The target is a glucuronosyltransferase from Meloidogyne, with the sequence: MSNIDHFSNNAAADCSYMSPPDLNLEILDSIHGELKKYFEIAKDYHLIQALCLQQYQVCINELRYYPLYPIFQLIGCKHIVATSNMPLESIYYYYLGLLPNIIHNGIPVVLRRKPNKHGETSSSNNPHELAVSQRKKEIKKFDIFFKQIGENMKIEEKYFKNIIKYVIRFIFVNTQFLIDFEAMSDILIDQEKIINIGGIAIQQNNQALNGQEANIFNFASQNDKQIIFVSFGTMITSQHLTDIQIYNLVKNFSQSNYLFIWAIEDVEYKIFSILDNYNRTNNIFIFNRVDQKAILAHSLTILFISHCGINSSIEAVKYGKPLLCVPFIADQFYNSQALASREVAGIVDKDDNFENLEQYISYAIR

The starting design is a 78-residue minibinder: MPPRRVPLSRDTREYLDAVIDLLEDQIADGNMTDAQINRFVDNQVAYIERLLRRGGNLTPDSREFLRDRIAALRRLRR

Folding the sequences together gives this model.
């Protein structure tokens, strides 16, 4: 009786706020883009009070949406955990005391399109220090906003630095040491917060080729051909390739002795219109969707031409297939560099329009 | 005929100075534990010592630069 009443009474008392916040909205006007709506949640007094009464034990949030971590404190969440679907940005390494080791080992900034250049370690031109400096400008706005809210509401740690260091218990990162830079295992030995969990979402069921895929592999076997699998992920369609890029891909594939299974959505017949006008395309098989695991598992699949997203990279390594990385966005540039550093991938810059693709394919297979 | 003496590259000089400056900033900001500081210092000293061993033909000024950076790193050790 008293323990039950004590818990009920403590929850109601802990969720009691002195007044709805009368916030200075000027700092919020300077916050732009996708994250602004998450800052505005802190103003929804009734929602926060209602969530606080739920007595949540664990709150989990993608690190990109970092304005929610002070809100988790407001609602009384006991354990706050972050996830990241890509390798971490420099600011997190900086606050966790890891950035000197990151720079020493030549680890690139996660969102940088090109690798660090020799000599970019100077303080004025270091990509990691530039990324930290830029992110600190956004953090200043975060700190001002949540300090103002915290004057009227219970936020134990208001400052971004302290939230990263002391409030977030773990940062689970969707990467794996087998596909990350080799040095990362040594870099991460000095801390307990960052935990790599890459690959746990990848299903391990046996997959059989569908009828169309099986026919292509049977044809390949009957004609002593090998197969190259091409996929740039589900977010990249024909609209993300220029006409010149598509033409040169078709040209290089059609002139090859390999068969190509190409998983891509062809929006507005952009690829098919080029195929219809190009001679000798009988070795190119285009599908909107395929069983990627079944194709990669097949012994006749000898190369994966991939955007090198994290899951595709893990799958390629799992099935022992060499990669030719064509990064487009986000962490794909980081992943391609890490895979290349382990000598399991070549890297193609799509802005070179694939003019020398045959050379890259030949090198990657040998 | 004696081997030609070669200065330490500008890129390596700038890297070492930038990393020491960053380590000082990390320490001043309270971002590193003593264990993190000591491990980085020890690893960085080992790196510079490898440069000295492999660079038998480095100029005397370059060798002095490297020794000075070892001393600076060791002063930061906890």
């Amino acid at each position: 009786m008293s323990n039950i009443d004590h818990f009920s009474n403590n929850a109601a008392a802990d969720c009691s706020y002195m007044s709805p916040p009368d916030l200075n909205l000027e700092i919020l006007d300077s916050i732009h883009g996708e994250l602004k709506k998450y800052f505005e949640i802190a103003k929804d007094y009734h929602l926060i009070q209602a969530l606080c009464l739920q007595q949540y034990q664990v709150c989990i949030n993608e690190l990109r949406y970092y304005p929610l971590y002070p809100i988790f404190q407001l609602i009384g969440c006991k354990h706050i955990v972050a996830t990241s679907n890509m390798p971490l940005e420099s600011i997190y390494y900086y606050y966790l005391g890891l950035l000197p080791n990151i720079i020493h080992n030549g680890i690139p900034v996660v969102l940088r399109r090109k690798p660090n250049k020799h000599g970019e370690t100077s303080s004025s031109n270091n990509p990691h220090e530039l990324a930290v400096s830029q992110r600190k400008k956004e953090i200043k706005k975060f700190d001002i906003f949540f300090k103002q809210i915290g004057e009227n509401m219970k936020i134990e740690e208001k400052y971004f630095k302290n939230i990263i260091k002391y409030v977030i218990r773990f940062i689970f990162v969707n990467t794996q040491f087998l596909i990350d830079f080799e040095a990362m295992s040594d870099i991460l030995i000095d801390q307990e917060k960052i935990i790599n969990i890459g690959g746990i979402a990848i299903q391990q069921n046996n997959q059989a080729l569908n009828g169309q895929e099986a026919n292509i592999f049977n044809f390949a076997s009957q004609n002593d051909k090998q197969i190259i699998f091409v996929s740039f992920g589900t977010m990249i369609t024909s609209q993300h390739l220029t006409d010149i890029q598509i033409y040169n891909l078709v040209k290089n594939f059609s002139q090859s002795n390999y068969l190509f299974i190409w998983a891509i959505e062809d929006v507005e017949y952009k690829i098919f219109s080029i195929l219809d006008n190009y001679n000798r395309t009988n070795n190119i098989f285009i599908f909107n969707r395929v069983d990627q695991k079944a194709i990669l598992a097949h012994s006749l699949t000898i190369l994966f031409i991939s955007h090198c997203g994290i899951n595709s990279s893990i799958e390629a390594v799992k099935y022992g297939k060499p990669l030719l990385c064509v990064p487009f966005i986000a962490d794909q540039f980081y992943n391609s560099q890490a895979l290349a550093s382990r000598e399991v991938a070549g890297i193609v810059d799509k802005d070179d329009n694939f003019e020398n693709l045959e050379q890259y394919i030949s090198y990657a297979i040998r | 005929m004696p081997p030609r003496r070669v200065p330490l590259s500008r890129d390596t000089r700038e890297y070492l100075d930038a990393v020491i400056d960053l380590l000082e900033d990390q320490i001043a900001d309270g971002n590193m534990t003593d264990a993190q500081i000591n491990r980085f210092v020890d690893n960085q000293v080992a790196y510079i010592e490898r440069l000295l061993r492999r660079g038998g033909n480095l100029t005397p000024d370059s060798r002095e630069f490297l020794r000075d950076r070892i001393a600076a790193l060791r002063r930061l050790r906890r």

The site centers on a mostly helical stretch of the target from Y94 to H104. In the binder's first helix, L22 and Q26 lie against target Y94 and P100, and Y15 reaches target H104. The following binder loop meets target Y95, G97 and K165. The second helix sets F40 against target P100 and N101, brings Q44 and Y47 to target H104, and pairs R39 with target D190.

All structures and outcomes here are predictions from a model, untested by experiment. Each candidate is built from the best design so far, the incumbent, and compared with it. Swap positions always refer to the binder.

The first candidate swaps Y to H at position 15, A to R at position 35 and N to S at position 43. Scoring the set suggests better binding to the target. In the first helix, Y15 touches and hydrogen-bonds to target H104 and T121, whereas the smaller H15 rests against target I103 and H104. In the second helix, A35 has no lasting contact, but the long, positive R35 forms a salt bridge with target D190. Position 43 has no stable partner either way. Binder L22 and Q44 also gain packing, while D11 loses target G119. The salt bridge is a plausible contributor, though no swap is isolated. This candidate becomes the incumbent.

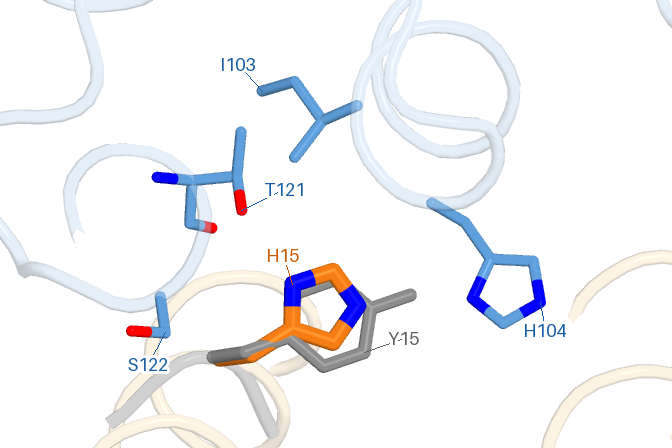
Y to H at position 15 beside target I103, H104, T121 and S122, with the old side chain gray, the new one orange and target residues blue. The close-ups each come from a single predicted structure, whose polar contacts are dashed; only those that persist from model to model count as bonds in the text.

With L to F at position 23, predicted binding comes out about equal to the incumbent's. This first-helix leucine only grazes target P100, and the larger phenylalanine settles against it. Binder V19 gains contact with target H104, while binder E14 loses target S122. An aromatic ring generally suits a proline surface, but the added contact brings no apparent net benefit, and L23 stays.

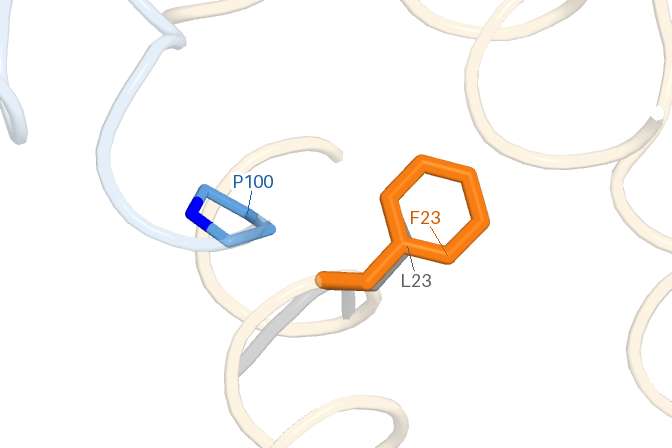
L to F at position 23, with target P100.

The short version for E to R at position 14, L to Y at position 22 and Q to V at position 26: likely much worse binding. All three lie in the first helix. In the incumbent, E14 touches target S122, L22 nestles among target Y94, L99, P100 and I103, and Q26 hydrogen-bonds to the backbone of target Y94. The candidate cannot be placed reliably on the target, so its contacts are unknown. Tyrosine may crowd the leucine's niche, and valine cannot make glutamine's side-chain hydrogen bond, but the effects are not separated here. The incumbent stands.

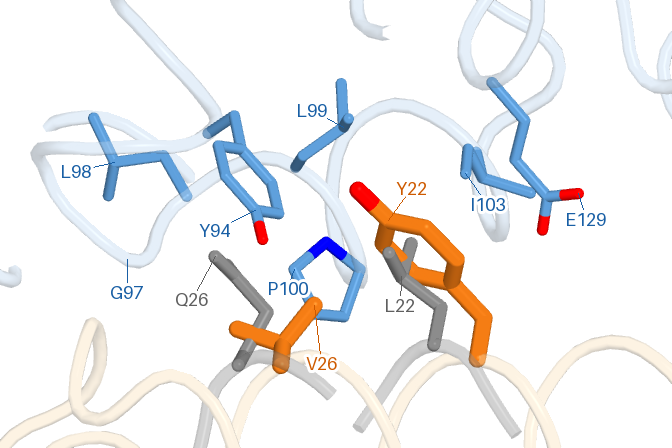
L to Y at position 22 and Q to V at position 26, with target residues including Y94, L99, P100 and I103.

Scoring Q to M at position 44 suggests better binding to the target. In the second helix, Q44 both touches and hydrogen-bonds to target H104. Methionine gives up the hydrogen bond and keeps the packing, and binder F40 now reaches the same histidine. The inference is that a flexible, nonpolar side chain suits this side of the ring better than an amide does. M44 is carried forward.

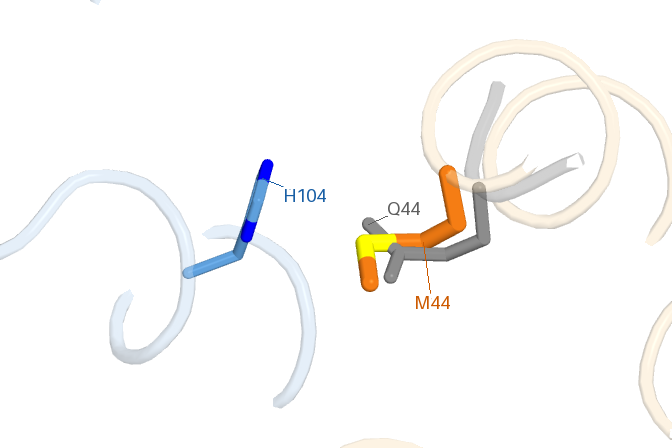
Q to M at position 44, with target H104.

With D to Q at position 11, E to N at position 14 and Q to Y at position 26, computed binding comes out far weaker than for the incumbent. Early in the first helix, D11 touches target G119 and E14 brushes target T121 and S122, while neither replacement holds a contact. Y26 spreads across target Y94, G97, L99 and P100 but lacks glutamine's hydrogen bond to the Y94 backbone. Binder N31 loses its bond to that backbone too, and binder L22 loses target Y94 and L99. The bulky ring may be displacing its neighbors, although the other swaps could share the cost. The candidate is dropped.

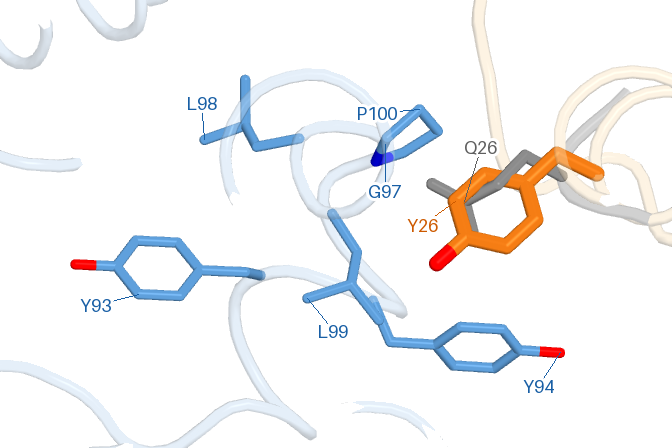
Q to Y at position 26, with target Y93, Y94 and G97 through P100.

The short version for A to D at position 18: likely no change in binding. This first-helix alanine skims target T121, S122 and E129, and aspartate skims only E129. The position seems too peripheral for the new negative charge to matter, even near a glutamate. A18 is retained.

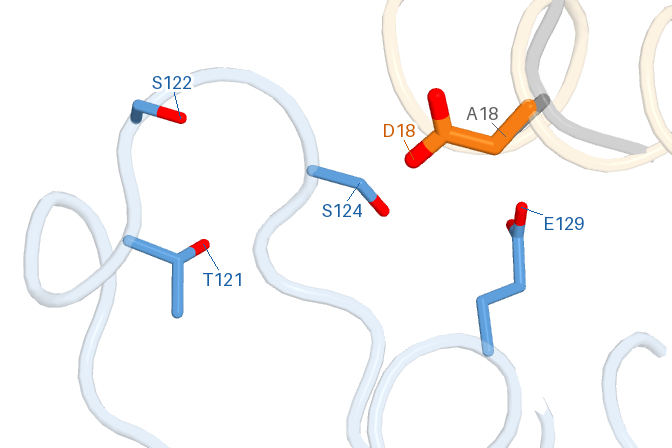
A to D at position 18, with target T121, S122, S124 and E129.

Scoring R to K at position 39 suggests unchanged binding to the target. The second-helix arginine lies against target D190 and forms a salt bridge with it. Lysine keeps the bridge without the packing, which suggests that positive charge counts for more here than exact shape. The incumbent keeps R39.

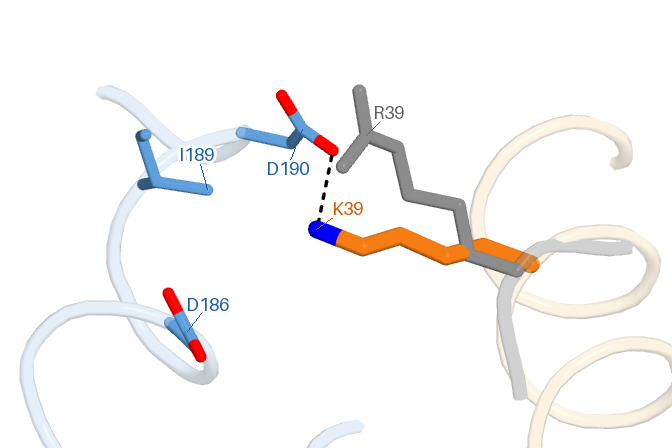
R to K at position 39, with target D186, I189 and D190.

With D to V at position 29, modelled binding comes out level with the incumbent's. At the end of the first helix, D29 hydrogen-bonds to target Y94 through its side chain and to target K161 through its backbone. Valine preserves only the backbone bond. Binder D25 picks up a hydrogen bond to target Y94, which may compensate, while binder L22 loses contact with that tyrosine. The swap is not adopted.

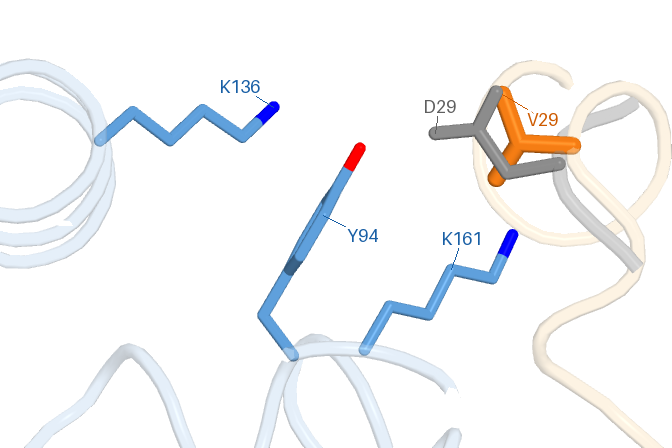
D to V at position 29, with target Y94, K136 and K161.

The short version for N to E at position 31, M to F at position 32 and M to Q at position 44: likely far worse binding. In the incumbent's loop, N31 leans on target Y95 and hydrogen-bonds to target K161, K165 and the Y94 backbone, while M32 covers target G97. In the second helix, M44 meets target H104. No trustworthy bound arrangement emerges for the candidate. Restoring Q44 undoes an earlier gain, but earlier designs dock with that residue, so the loop swaps probably contribute. Glutamate, for one, lacks asparagine's side-chain hydrogen-bond donor. The incumbent is unchanged.

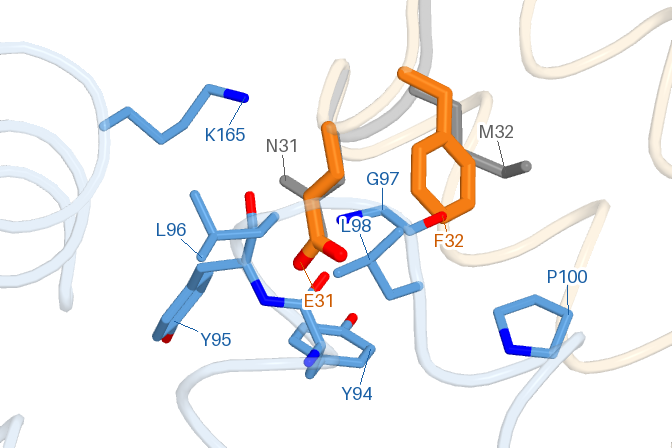
N to E at position 31 and M to F at position 32, overlaid on the earlier design's pose, with target residues including Y94, Y95, G97 and K165.

Scoring H to N at position 15 together with F to G at position 40 suggests much poorer binding to the target. The original residues approach target H104 from different helices: H15 hydrogen-bonds to it and also touches target I103, and F40 spans it along with target P100 and N101. The candidate's placement is too uncertain to give contacts. Glycine removes a whole aromatic side chain and tends to destabilize helices, and asparagine offers less surface than histidine, so either swap could be costly. Neither is kept.

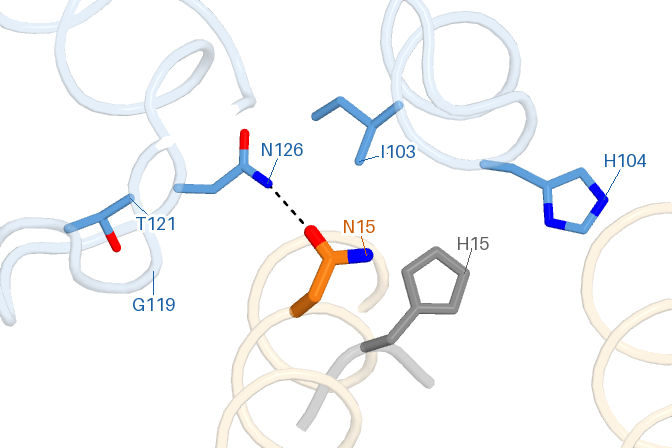
H to N at position 15, with target I103, H104, G119, T121 and N126.

With E to N at position 14 and D to E at position 25, predicted binding comes out stronger than for the incumbent. Both lie in the first helix. Position 14 goes from brushing target T121 and S122 to having no regular partner. D25 scarcely reaches target Y94, but glutamate, one methylene longer, both lies against it and hydrogen-bonds to it. That reach is the more visible explanation, though a contribution from N14 cannot be excluded. Both swaps pass into the new incumbent.

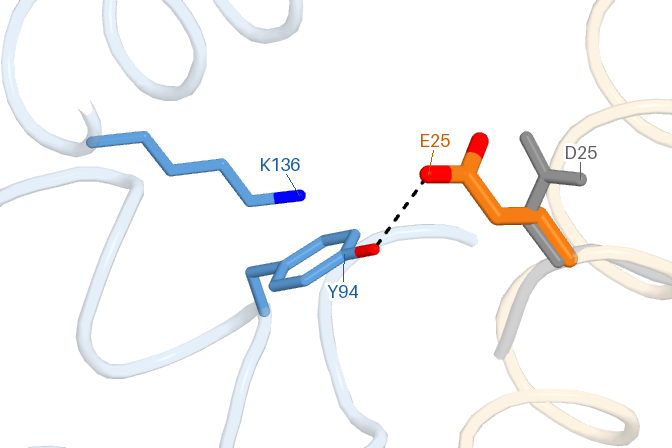
D to E at position 25, with target Y94 and K136.

The short version for G to W at position 30 and R to N at position 39: likely much worse binding. In the loop, W30 keeps glycine's backbone hydrogen bond to target K165 and adds no contact. In the second helix, R39 forms salt bridges with target D186 and D190, whereas the short, neutral N39 hardly reaches D190. Lost charge pairing would fit the earlier tolerance of lysine, but tryptophan might also strain the loop. The incumbent holds.

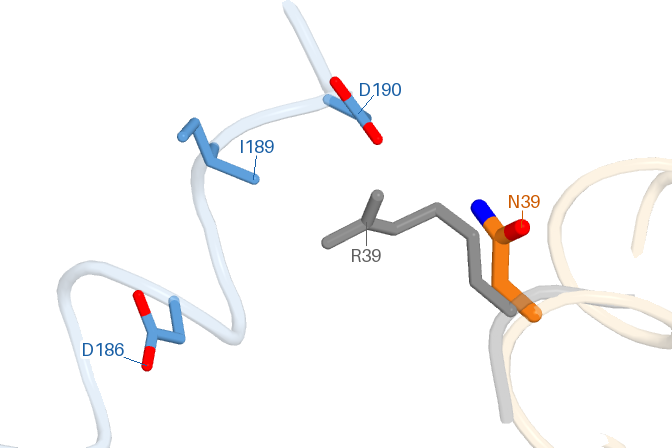
R to N at position 39, with target D186, I189 and D190.

Scoring L to Y at position 22 on its own suggests far poorer binding to the target. The first-helix leucine fits against target Y94, L99 and P100, and with tyrosine the model finds no dependable placement. A rigid ring with a polar tip is presumably a poor match for this nonpolar niche. The swap could therefore account for the third candidate's result, although that does not clear its companions there. L22 stays.

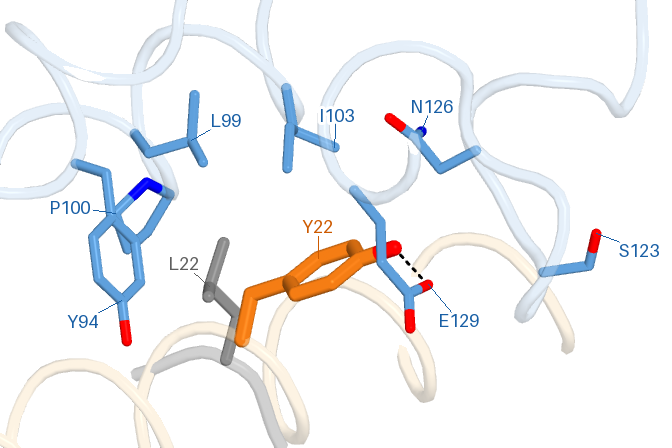
L to Y at position 22, with target residues including Y94, L99, P100 and I103.

With H to I at position 15 and N to Q at position 31, computed binding comes out far weaker than for the incumbent. In the first helix, H15 touches target I103 and hydrogen-bonds to target H104. In the loop, N31 rests on target Y95 and bonds to target K161 and the backbones of Y94 and G97. The candidate has no reliable docked structure to compare. Isoleucine cannot form a side-chain hydrogen bond, and glutamine's extra length may misalign the amide, but their shares of the loss are unknown. Both are set aside.

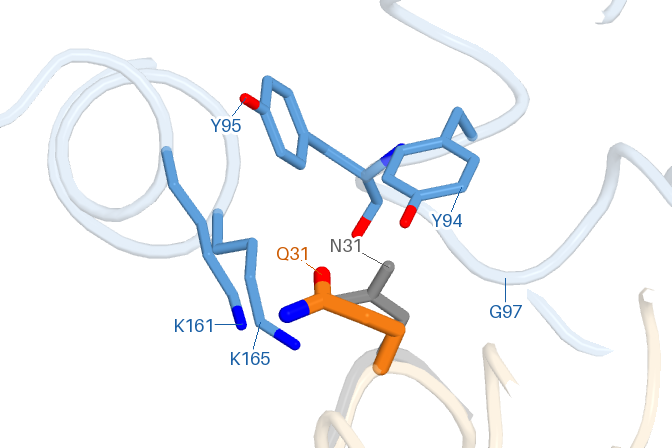
N to Q at position 31, overlaid on the earlier design's pose, with target Y94, Y95, G97, K161 and K165.

The short version for L to M at position 22: likely no change in binding. Methionine keeps leucine's contacts with target Y94, L99 and P100 and extends to I103 and E129. Nearby in the first helix, binder H15 trades target I103 for H118, while binder V19 and L23 gain target I103 and P100, respectively. A flexible, nonpolar chain apparently fits where tyrosine does not, yet the wider contact brings no predicted advantage. The incumbent keeps L22.

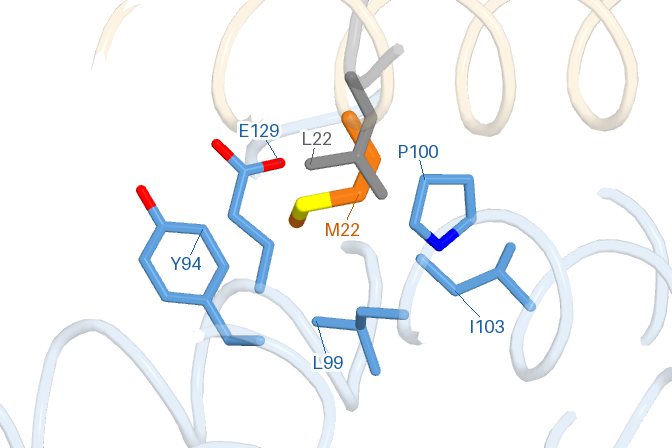
L to M at position 22, with target Y94, L99, P100, I103 and E129.

The best design overall is the eleventh candidate, which differs from the start by carrying N14, H15, E25, R35, S43 and M44. It is predicted to bind far better than the starting design, with a confidently modelled interface. Its sequence is: MPPRRVPLSRDTRNHLDAVIDLLEEQIADGNMTDRQINRFVDSMVAYIERLLRRGGNLTPDSREFLRDRIAALRRLRR

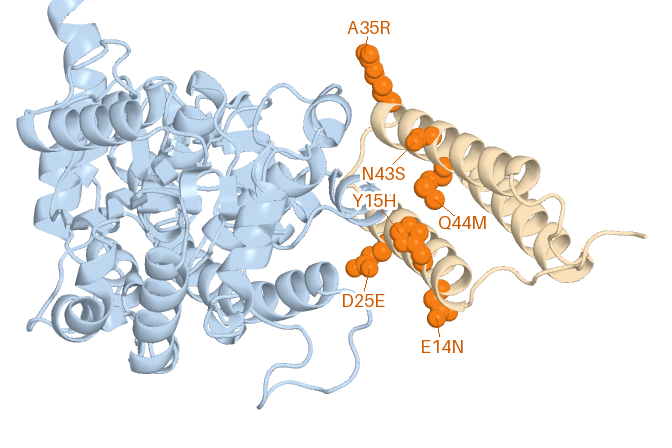
The whole final complex, with the target pale blue, the binder pale orange and the side chains that differ from the start as orange spheres.

The predictions favor a binder that covers the target from Y94 to H104 and adds charge pairing alongside. Against target Y94, L99 and P100, binder position 22 does best with leucine or methionine, and tyrosine is the clearest thing to avoid. Around target Y94, the favored design uses E25 for packing and a hydrogen bond, with the amides of Q26 and N31 bonding to the target backbone. Target H104 is surrounded by binder H15, V19, F40, M44 and Y47, with nonpolar methionine preferred over glutamine at position 44. The acidic patch at target D186 and D190 is met by positive side chains at binder positions 35 and 39, where lysine serves about as well as arginine at 39.

Replacing binder H15, Q26, G30, N31, M32 or F40, or removing the charge at position 39, accompanies large predicted losses. Those swaps appear only in combinations, so they call for caution without proving any one residue essential. The swaps tried at binder positions 18, 23 and 29 make little difference, and added contact alone does not ensure better predicted binding.